# Reading antibody mutations at the interface with an LprI domain protein

The target is the lysozyme inhibitor LprI N-terminal domain-containing protein: MIMTRTTTTGLGFAILLIAANLAQAASFDCDSKELKADEKAICDNRALNDADVKMVTTFELLSGLLAMGSRGTLQDEQTAWLKKRQECGADATCIKAAYDERLKQLGESYKNINRPL

The starting binder is an antibody Fv: VH: EVQLVESGGGLVQPGGSLRLSCAASGFPFSSHDMNWVRQAPGKGLEWVGEILSTKLGGTTHYAESVKGRFTISRDDSKNSLYLQMNSLKTEDTAVYYCARLGGTYSGLSGDSYAFAPWGQGTTVTVSS VL: DIVMTQTPLSLSVTPGQPASISCKSSQSLLDFFGHTMLNWVLQKPGQSPQRLIYEASKRYSGVPDRFSGSGSGTDFTLKISRVEAEDVGVYYCMQIAGTATFGQGTKLEIK

A model of the two together, with the target as the first chain:
């Protein structure tokens, strides 16, 4: 009597959970029912989602280097920029241009920290 | 209109506890650090502590005079800031203000931030 | 902690005359960006504090231009070119180059 045995490892089931990648690491909850037009466009576009992750990470690192006064100024700038991004609506080209501009601004802010001369 | 409204002050005995609340409106509360500042009767302003925005980890810092006794927290879903005060002393008697202390320009909508968002204050009296 | 020292602690001024308040810090108030993190705050009688000046010399929106701030390093001055009755209150310098600390306050009165 020959018993055929197929060993199935549980590893195969874990791979499909990665399919929810579009909701990860965004600065807002992509599973929210209250998404605005720009937020929905970002969640639906991997390149825009990646830009958001980079922008938020840079902003948070800079904020962590700053004392109360300058941290507050950077937060005010961030809030103003978010309103500008909202004005893009669902226009992915507009949203990308907004992220490119903000990342450039944050990069310049970082450079100024190193050399106040 | 930007508003900060403190509540929960009252009379409490030394060693007692009290929880203050601050309701915020008119600005994106979740994107800002918040502070507690107090003023003892006839005295100047004294910083009590801060809590950073949740996106910055909600980190708290305290004045040495209150460290270990006071806890600052926030609930962004309710636009609310809290101060839990334990082991109260008579020297904690003061008007308590919630405030935004950082930021240089309220530039989101021009003059809407001209009045700098300090609350009206809530009075805590610690007395036998 | 950064210690803030104000002088004078009390000031009596005839309406229309200038007023000057000094604030000294125990260390430089330059932040990581090279900005001077010195603010001036006014508390009118029976009111909560309100913002006047940021970055040593910049007026918040709605603050009359008779208020001016100056100074750098550790020495700062608030000036009122012509005091009006509505300017009565206690003036505080505040630093936010670190965790916030306040001067003792200067009470401005009309004589």
């Amino acid at each position: 009597m020959i018993m055929t045995r197929t060993t199935t490892t549980g590893l195969g089931f874990a791979i499909l959970l990665i399919a929810a990648n579009l909701a990860q690491a965004a600065s807002f909850d992509c599973d929210s029912k209250e998404l605005k037009a720009d937020e929905k466009a970002i969640c639906d576009n991997r390149a825009l989602n990646d830009a958001d992750v980079k922008m938020v990470t840079t902003f948070e690192l800079l904020s962590g280097l700053l004392a109360m006064g300058s941290r507050g100024t950077l937060q005010d700038e961030q809030t103003a920029w978010l309103k500008k991004r909202q004005e893009c609506g669902a226009d992915a080209t507009c949203i990308k241009a907004a992220y490119d501009e903000r990342l450039k601004q944050l990069g310049e802010s970082y450079k100024n920290i190193n050399r106040p001369l | 209109e930007v508003q900060l409204v403190e509540s929960g002050g009252g009379l409490v005995q030394p060693g007692g506890s009290l929880r203050l609340s601050c309701a915020a409106s008119g600005f994106p509360f979740s994107s800002h650090d918040m502070n507690w500042v107090r003023q003892a009767p006839g005295k100047g302003l004294e910083w009590v502590g801060e809590i950073l925005s949740t996106k910055l980890g909600g980190t708290t810092h305290y004045a040495e005079s209150v460290k270990g006794r006071f806890t600052i927290s926030r609930d962004d879903s309710k636009n609310s800031l809290y101060l839990q005060m334990n082991s109260l002393k008579t020297e904690d008697t003061a008007v308590y203000y919630c405030a935004r202390l950082g930021g240089t320009y309220s530039g989101l909508s021009g003059d809407s931030y001209a009045f700098a968002p300090w609350g009206q204050g809530t009075t805590v009296t610690v007395s036998s | 902690d950064i210690v803030m020292t104000q002088t004078p602690l009390s000031l009596s001024v005839t309406p229309g005359q200038p007023a000057s308040i000094s604030c000294k810090s125990s260390q430089s108030l330059l932040d990581f960006f090279g900005h001077t993190m010195l603010n001036w705050v006014l508390q009118k009688p029976g009111q909560s504090p309100q913002r006047l000046i940021y970055e040593a010399s910049k007026r918040y929106s709605g603050v009359p231009d008779r208020f001016s701030g100056s100074g750098s390093g550790t020495d700062f001055t608030l000036k009122i070119s012509r005091v009006e009755a509505e300017d009565v209150g206690v003036y505080y310098c505040m630093q936010i180059a670190g965790t916030a600390t306040f001067g003792q306050g200067t009470k401005l009165e009309i004589k």

Binder residues carry H: for the heavy chain or L: for the light chain, and residues without a prefix belong to the target. Numbering runs sequentially along each chain and follows no antibody scheme. Every structure and binding outcome here comes from computation, not experiment.

The site is mostly helical. Target Met68 and Gly69 lie where the antibody chains meet, among nonpolar side chains. Arg71 forms salt bridges with H:Asp33 and H:Glu50, while Asp76 pairs with H:Arg100. CDR-H2 reaches toward Ser27 and Glu60, and CDR-L1 covers Leu66 and Ile113.

Each variant is built on and compared with the incumbent, the best design so far, beginning with the starting Fv.

## H:p.Leu52Asp

This CDR-H2 mutation is predicted to impair binding severely. H:Leu52 rests against Arg71, and with aspartate there the model cannot place the antibody reliably. An acid beside arginine may look attractive, but Arg71 already has acidic partners. The mutation probably removes useful packing and crowds like charges together. It is not kept.

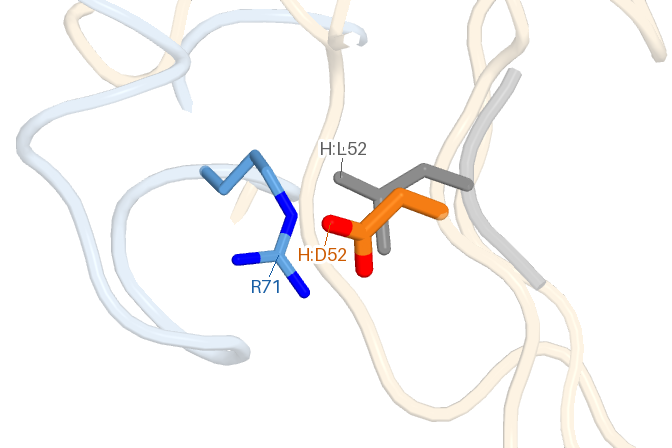
H:p.Leu52Asp is overlaid on the incumbent's pose near Arg71, with the old side chain gray, the new one orange and target residues blue. Only one of the repeated predictions is pictured each time, with dashes for its possible hydrogen bonds; only those that persist from model to model count as bonds in the text.

## H:p.Lys55Pro + L:p.Thr99Val

Together these mutations leave predicted binding about the same. In CDR-H2, H:Lys55 hydrogen bonds to the Ser27 backbone, whereas proline has no donor and only grazes Glu60. In CDR-L3, L:Val99 is as marginal a neighbour of Met68 as the similarly sized threonine. The lysine's bond may be worth little, although the pair could hide offsetting effects. The incumbent stays.

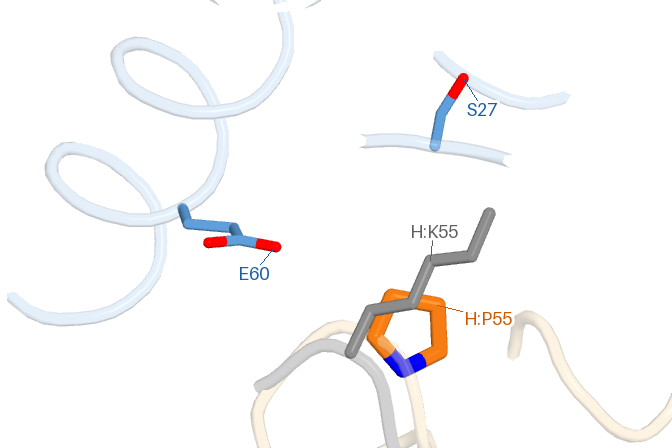
H:p.Lys55Pro is shown with target Ser27 and Glu60.

## H:p.Asp33Glu + H:p.Lys55Asn

The variant is expected to be a weaker binder and is dropped. H:Asp33 in CDR-H1 normally pairs with Arg71 and hydrogen bonds to Gln75, while H:Lys55 reaches Ser27. No dependable pose emerges to show what their replacements do. Glutamate keeps the charge but adds a methylene, which could misalign a closely fitted polar network. The asparagine may also share the blame.

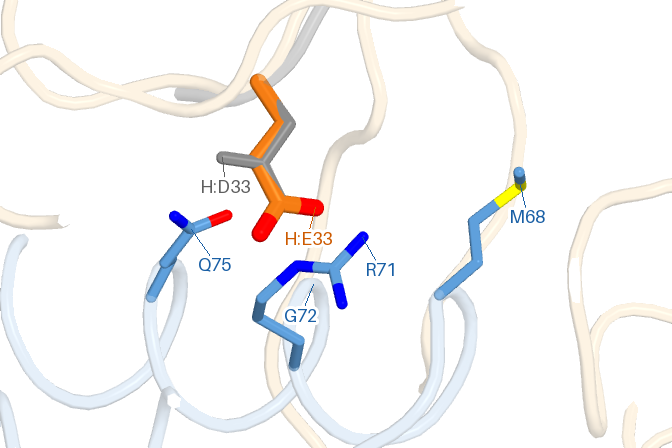
H:p.Asp33Glu is superimposed on the incumbent's pose beside target Met68, Arg71, Gly72 and Gln75.

## H:p.Lys55Ser + L:p.Ala100Val

By the model, this pair is about as likely to bind as the incumbent. H:Ser55 gives up the Ser27 bond and just brushes Glu60, and L:Val100 in CDR-L3 sits against Met68 as alanine did. The pose shifts, bringing L:Phe33 onto Thr73 but breaking the links from H:His32 and H:Arg100 to Asp76 and from H:Asp33 to Gln75. A neutral outcome can thus conceal a rearranged interface. Neither mutation is retained.

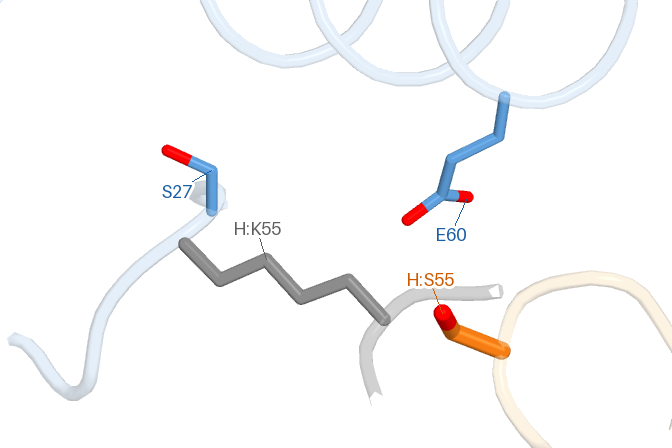
H:p.Lys55Ser appears alongside target Ser27 and Glu60.

## H:p.Tyr105Asp + L:p.Ile96Arg

Predicted binding is essentially unchanged. In CDR-H3, H:Tyr105 only skims Asp76, and aspartate finds no lasting partner. In CDR-L3, L:Arg96 loses isoleucine's packing against Met68 and Gly69 but keeps the main-chain hydrogen bond to Gly69. Elsewhere, L:Phe32 gains contact with Ser70, Ser109 and Asn112, while H:His32 loses its bond to Asp76. Gains and losses plausibly cancel, and the starting Fv remains the incumbent.

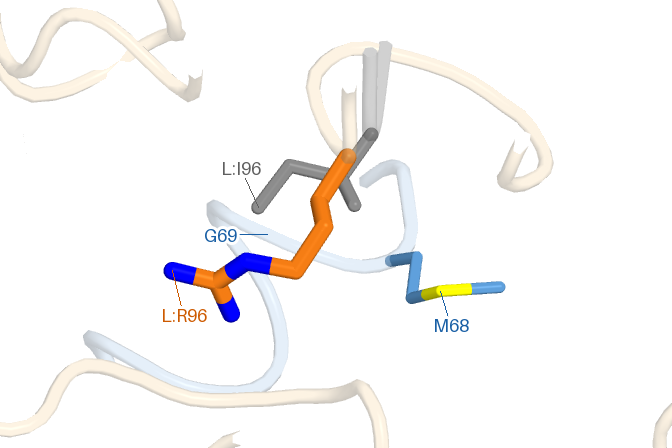
L:p.Ile96Arg is drawn with target Met68 and Gly69.

## H:p.Lys55Arg

Arginine at this position is predicted to improve binding. It keeps lysine's hydrogen bond to the Ser27 backbone, lies against Ser27, Val56, Phe59 and Glu60, and adds a salt bridge to Glu60. Since the charge is unchanged, the benefit probably comes from the longer reach and broad, flat guanidinium group, which proline, asparagine and serine also lack. H:Arg55 is carried forward.

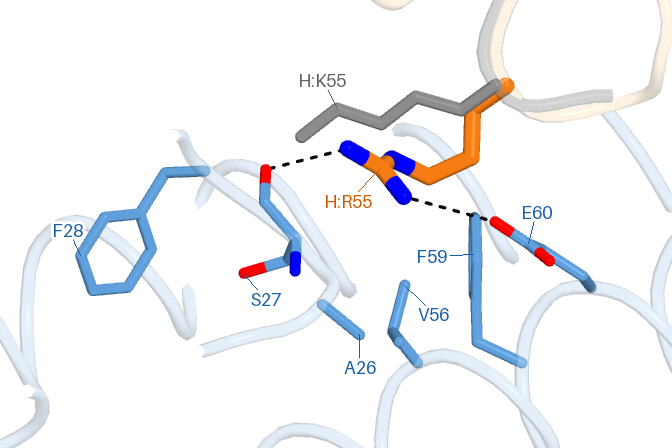
H:p.Lys55Arg is shown among target Ser27, Val56, Phe59 and Glu60.

## H:p.Asn35His + L:p.Phe33Tyr

The model rates this combination less likely to bind than the new incumbent. H:His35 in CDR-H1 presses against Met68, which asparagine hardly reached, but H:Leu101 loses its own Met68 contact. In CDR-L1, L:Tyr33 keeps Leu66 and Ser70 and trades Ser109 for Thr73, while L:Asp31 stops packing against Ser70. Either larger side chain may displace a useful neighbour, but their effects cannot be separated. Both are discarded.

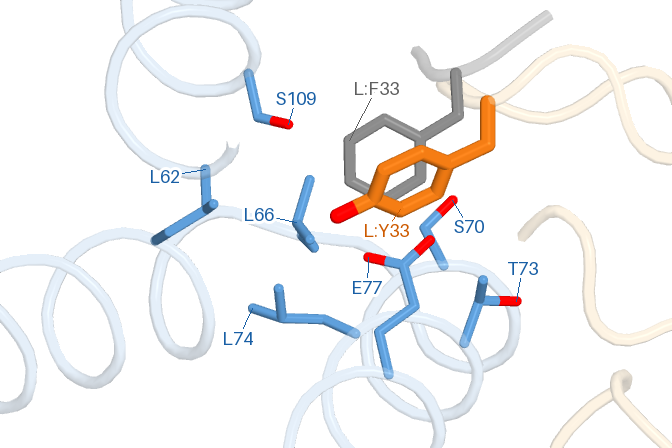
L:p.Phe33Tyr is pictured with target residues including Leu66, Ser70, Thr73 and Ser109.

## H:p.Ser112Tyr

This CDR-H3 mutation makes no appreciable difference to predicted binding. Neither serine nor tyrosine holds a consistent contact with the target, although H:His32 now leans on Gln75. Added bulk seems to offer little without a surface to settle on, so serine stays.

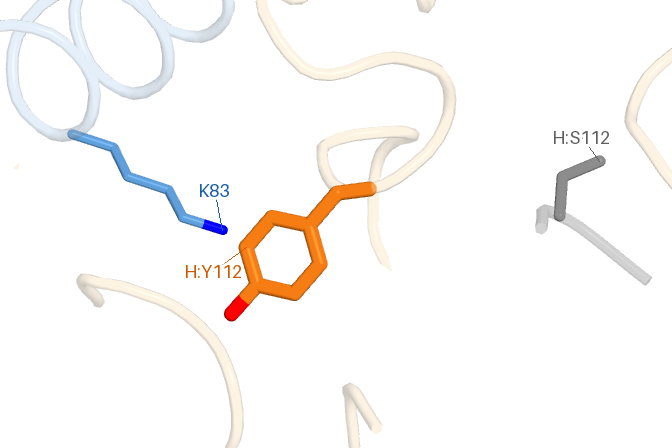
H:p.Ser112Tyr is shown with target Lys83, the old binder overlaid on the new pose.

## H:p.His32Lys + H:p.Ser53Thr

With both mutations, the Fv is expected to be a stronger binder. In the incumbent, H:His32 of CDR-H1 makes only glancing contact with Gln75, Asp76 and Thr79. Lysine forms a salt bridge with Asp76 and hydrogen bonds to Thr79 and the Gln75 backbone. H:Thr53 in CDR-H2, like serine, scarcely meets Gln75. Meanwhile, H:Leu56 leaves Arg71 and H:Thr104 loses its bond to Thr73.

A flexible cation suits this acidic, polar stretch of helix, so lysine is the likelier contributor, but no variant isolates it. Both mutations join the incumbent.

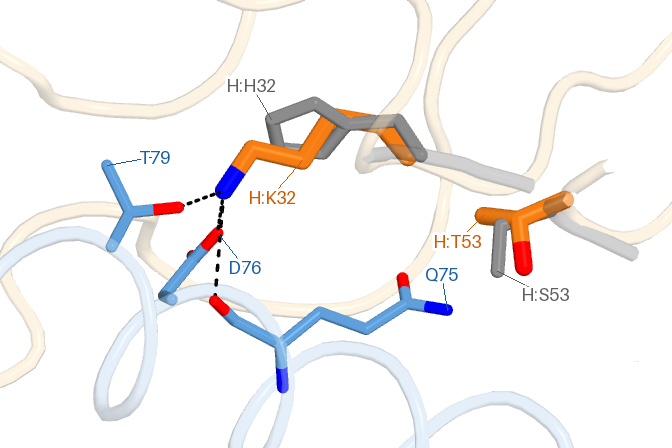
H:p.His32Lys + H:p.Ser53Thr are displayed with target Gln75, Asp76 and Thr79.

## H:p.Gly103Val

Valine here is predicted to impair binding. H:Gly103 in CDR-H3 runs lightly along Gly69, Gly72, Thr73 and Asp76. Valine retains only a faint touch on Asp76, and the backbone hydrogen bond between H:Thr104 and Asp76 disappears. A branched side chain may keep the loop from approaching the helix. Glycine is retained.

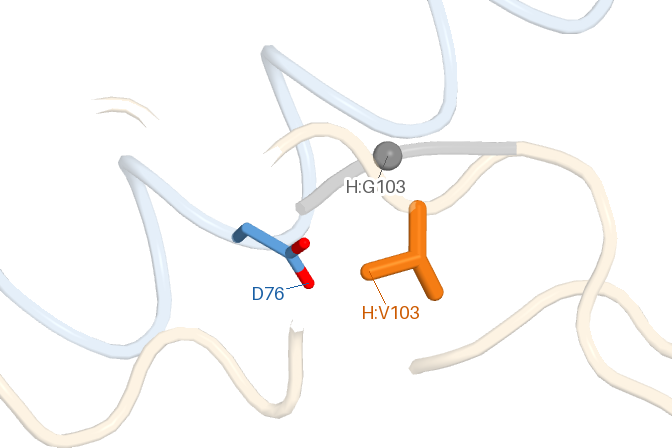
H:p.Gly103Val is seen near target Asp76, with the old binder superimposed on the new pose.

## L:p.Phe32Ile

This variant is expected to bind about as well as the incumbent. Isoleucine in CDR-L1 meets Ile113 as phenylalanine does, suggesting that this nonpolar contact does not require an aromatic ring. The mutation is not carried forward.

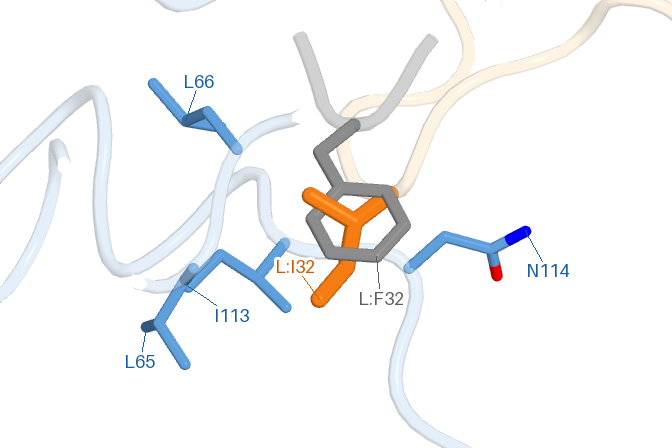
L:p.Phe32Ile is shown beside target Leu65, Leu66, Ile113 and Asn114.

## H:p.Gly103Gln

Glutamine makes the Fv less likely to bind, by the model. Of glycine's light contacts, only those with Gly72 and Asp76 remain, and the backbone bond between H:Thr104 and Asp76 is again lost. Glutamine is polar and flexible, so valine's branching and hydrophobicity are unlikely to be the whole problem. The incumbent stands.

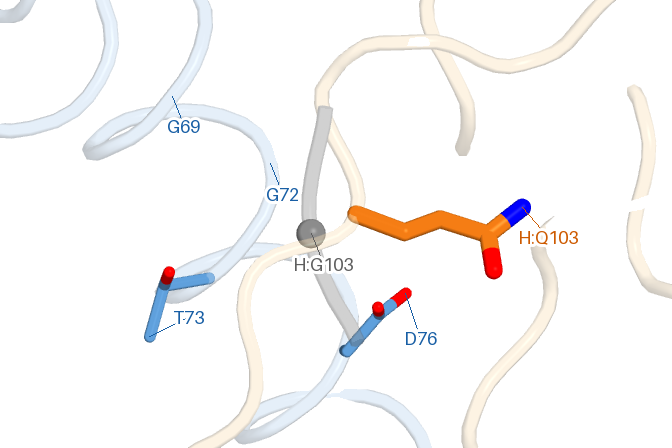
H:p.Gly103Gln appears with target Gly69, Gly72, Thr73 and Asp76.

## H:p.Gly103Leu

The leucine variant is expected to be a weaker binder and is set aside. Where glycine skirted the helix, leucine merely grazes Asp76. Yet H:Thr104 regains its bond to Thr73 and H:Leu108 meets Ala80, so the contacts do not readily explain the result. Taken with valine and glutamine, it suggests that the loop needs glycine's small size or backbone freedom.

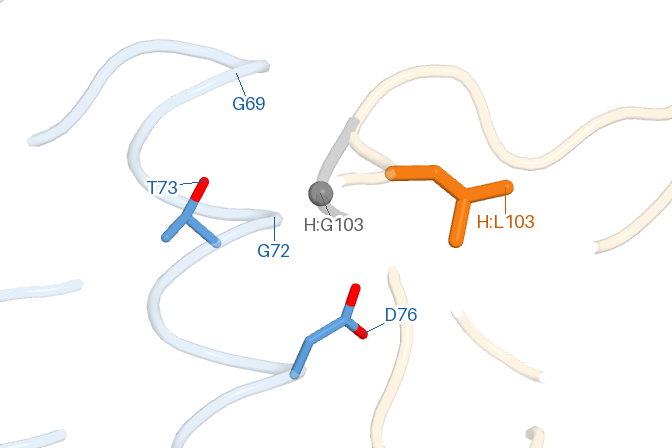
H:p.Gly103Leu is drawn beside target Gly69, Gly72, Thr73 and Asp76.

## L:p.Phe32Pro

Proline is predicted to improve binding, and this variant becomes the incumbent. L:Pro32 contacts Ile113, as phenylalanine and isoleucine both do, so that contact alone cannot explain the gain. Next door, L:Phe33 exchanges Ser70 for Asn112, and H:Tyr113 settles against Thr79. Proline's restricted backbone may hold CDR-L1 in a shape that seats the Fv better.

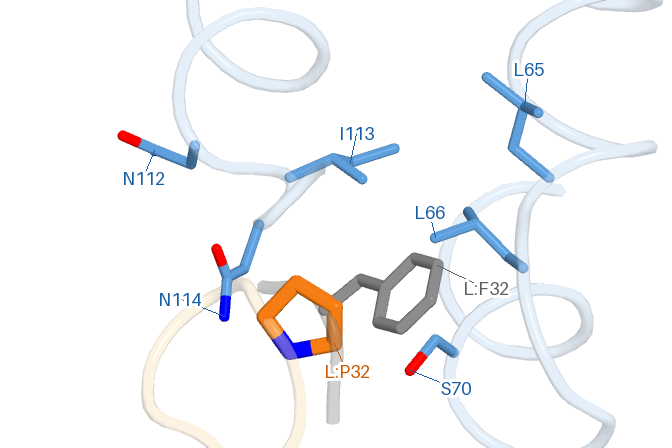
L:p.Phe32Pro is shown with target residues including Leu66, Ser70, Asn112 and Ile113.

## The resulting Fv

The best design carries H:p.His32Lys + H:p.Ser53Thr + H:p.Lys55Arg + L:p.Phe32Pro. It is expected to be a far stronger binder than the start, and its interface is modelled with confidence.

Its sequence is: VH: EVQLVESGGGLVQPGGSLRLSCAASGFPFSSKDMNWVRQAPGKGLEWVGEILTTRLGGTTHYAESVKGRFTISRDDSKNSLYLQMNSLKTEDTAVYYCARLGGTYSGLSGDSYAFAPWGQGTTVTVSS VL: DIVMTQTPLSLSVTPGQPASISCKSSQSLLDPFGHTMLNWVLQKPGQSPQRLIYEASKRYSGVPDRFSGSGSGTDFTLKISRVEAEDVGVYYCMQIAGTATFGQGTKLEIK

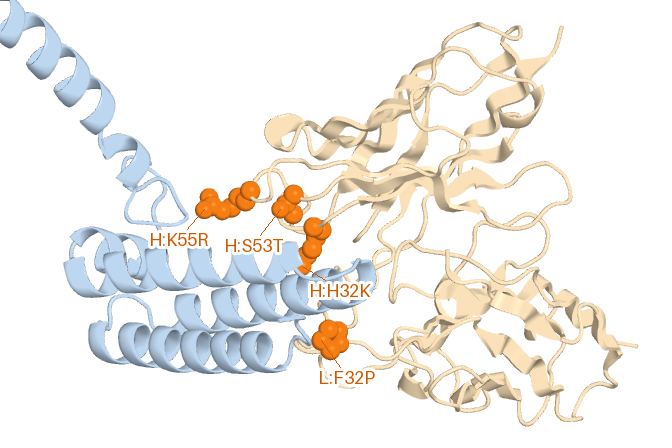
The whole final complex shows the target in pale blue and the binder in pale orange, with side chains that differ from the start as orange spheres.

## What this target wants from a binder

The predictions favor complementary charges with suitable reach. Target Arg71 takes the acids H:Asp33 and H:Glu50, with nonpolar H:Leu52 alongside. Asp76 takes the cations H:Lys32 and H:Arg100, and Glu60 is best served by arginine among the residues tried at H:55. In the final model, H:Asp111 also pairs with Lys83.

The favored designs keep nonpolar side chains around Met68 and Gly69, namely H:Trp47, H:Leu101, L:Met37, L:Ile96 and L:Ala100. In CDR-L1, the preferred arrangement has L:Asp31 bonding to Ser70, a rigid proline at L:32 against Ile113, and L:Phe33 on Leu66.

The predictions argue against an acid at H:52 and against replacing H:Gly103 with a larger residue. Lengthening H:Asp33 or enlarging H:Asn35 and L:Phe33 also warrants caution, though that evidence comes only from paired mutations.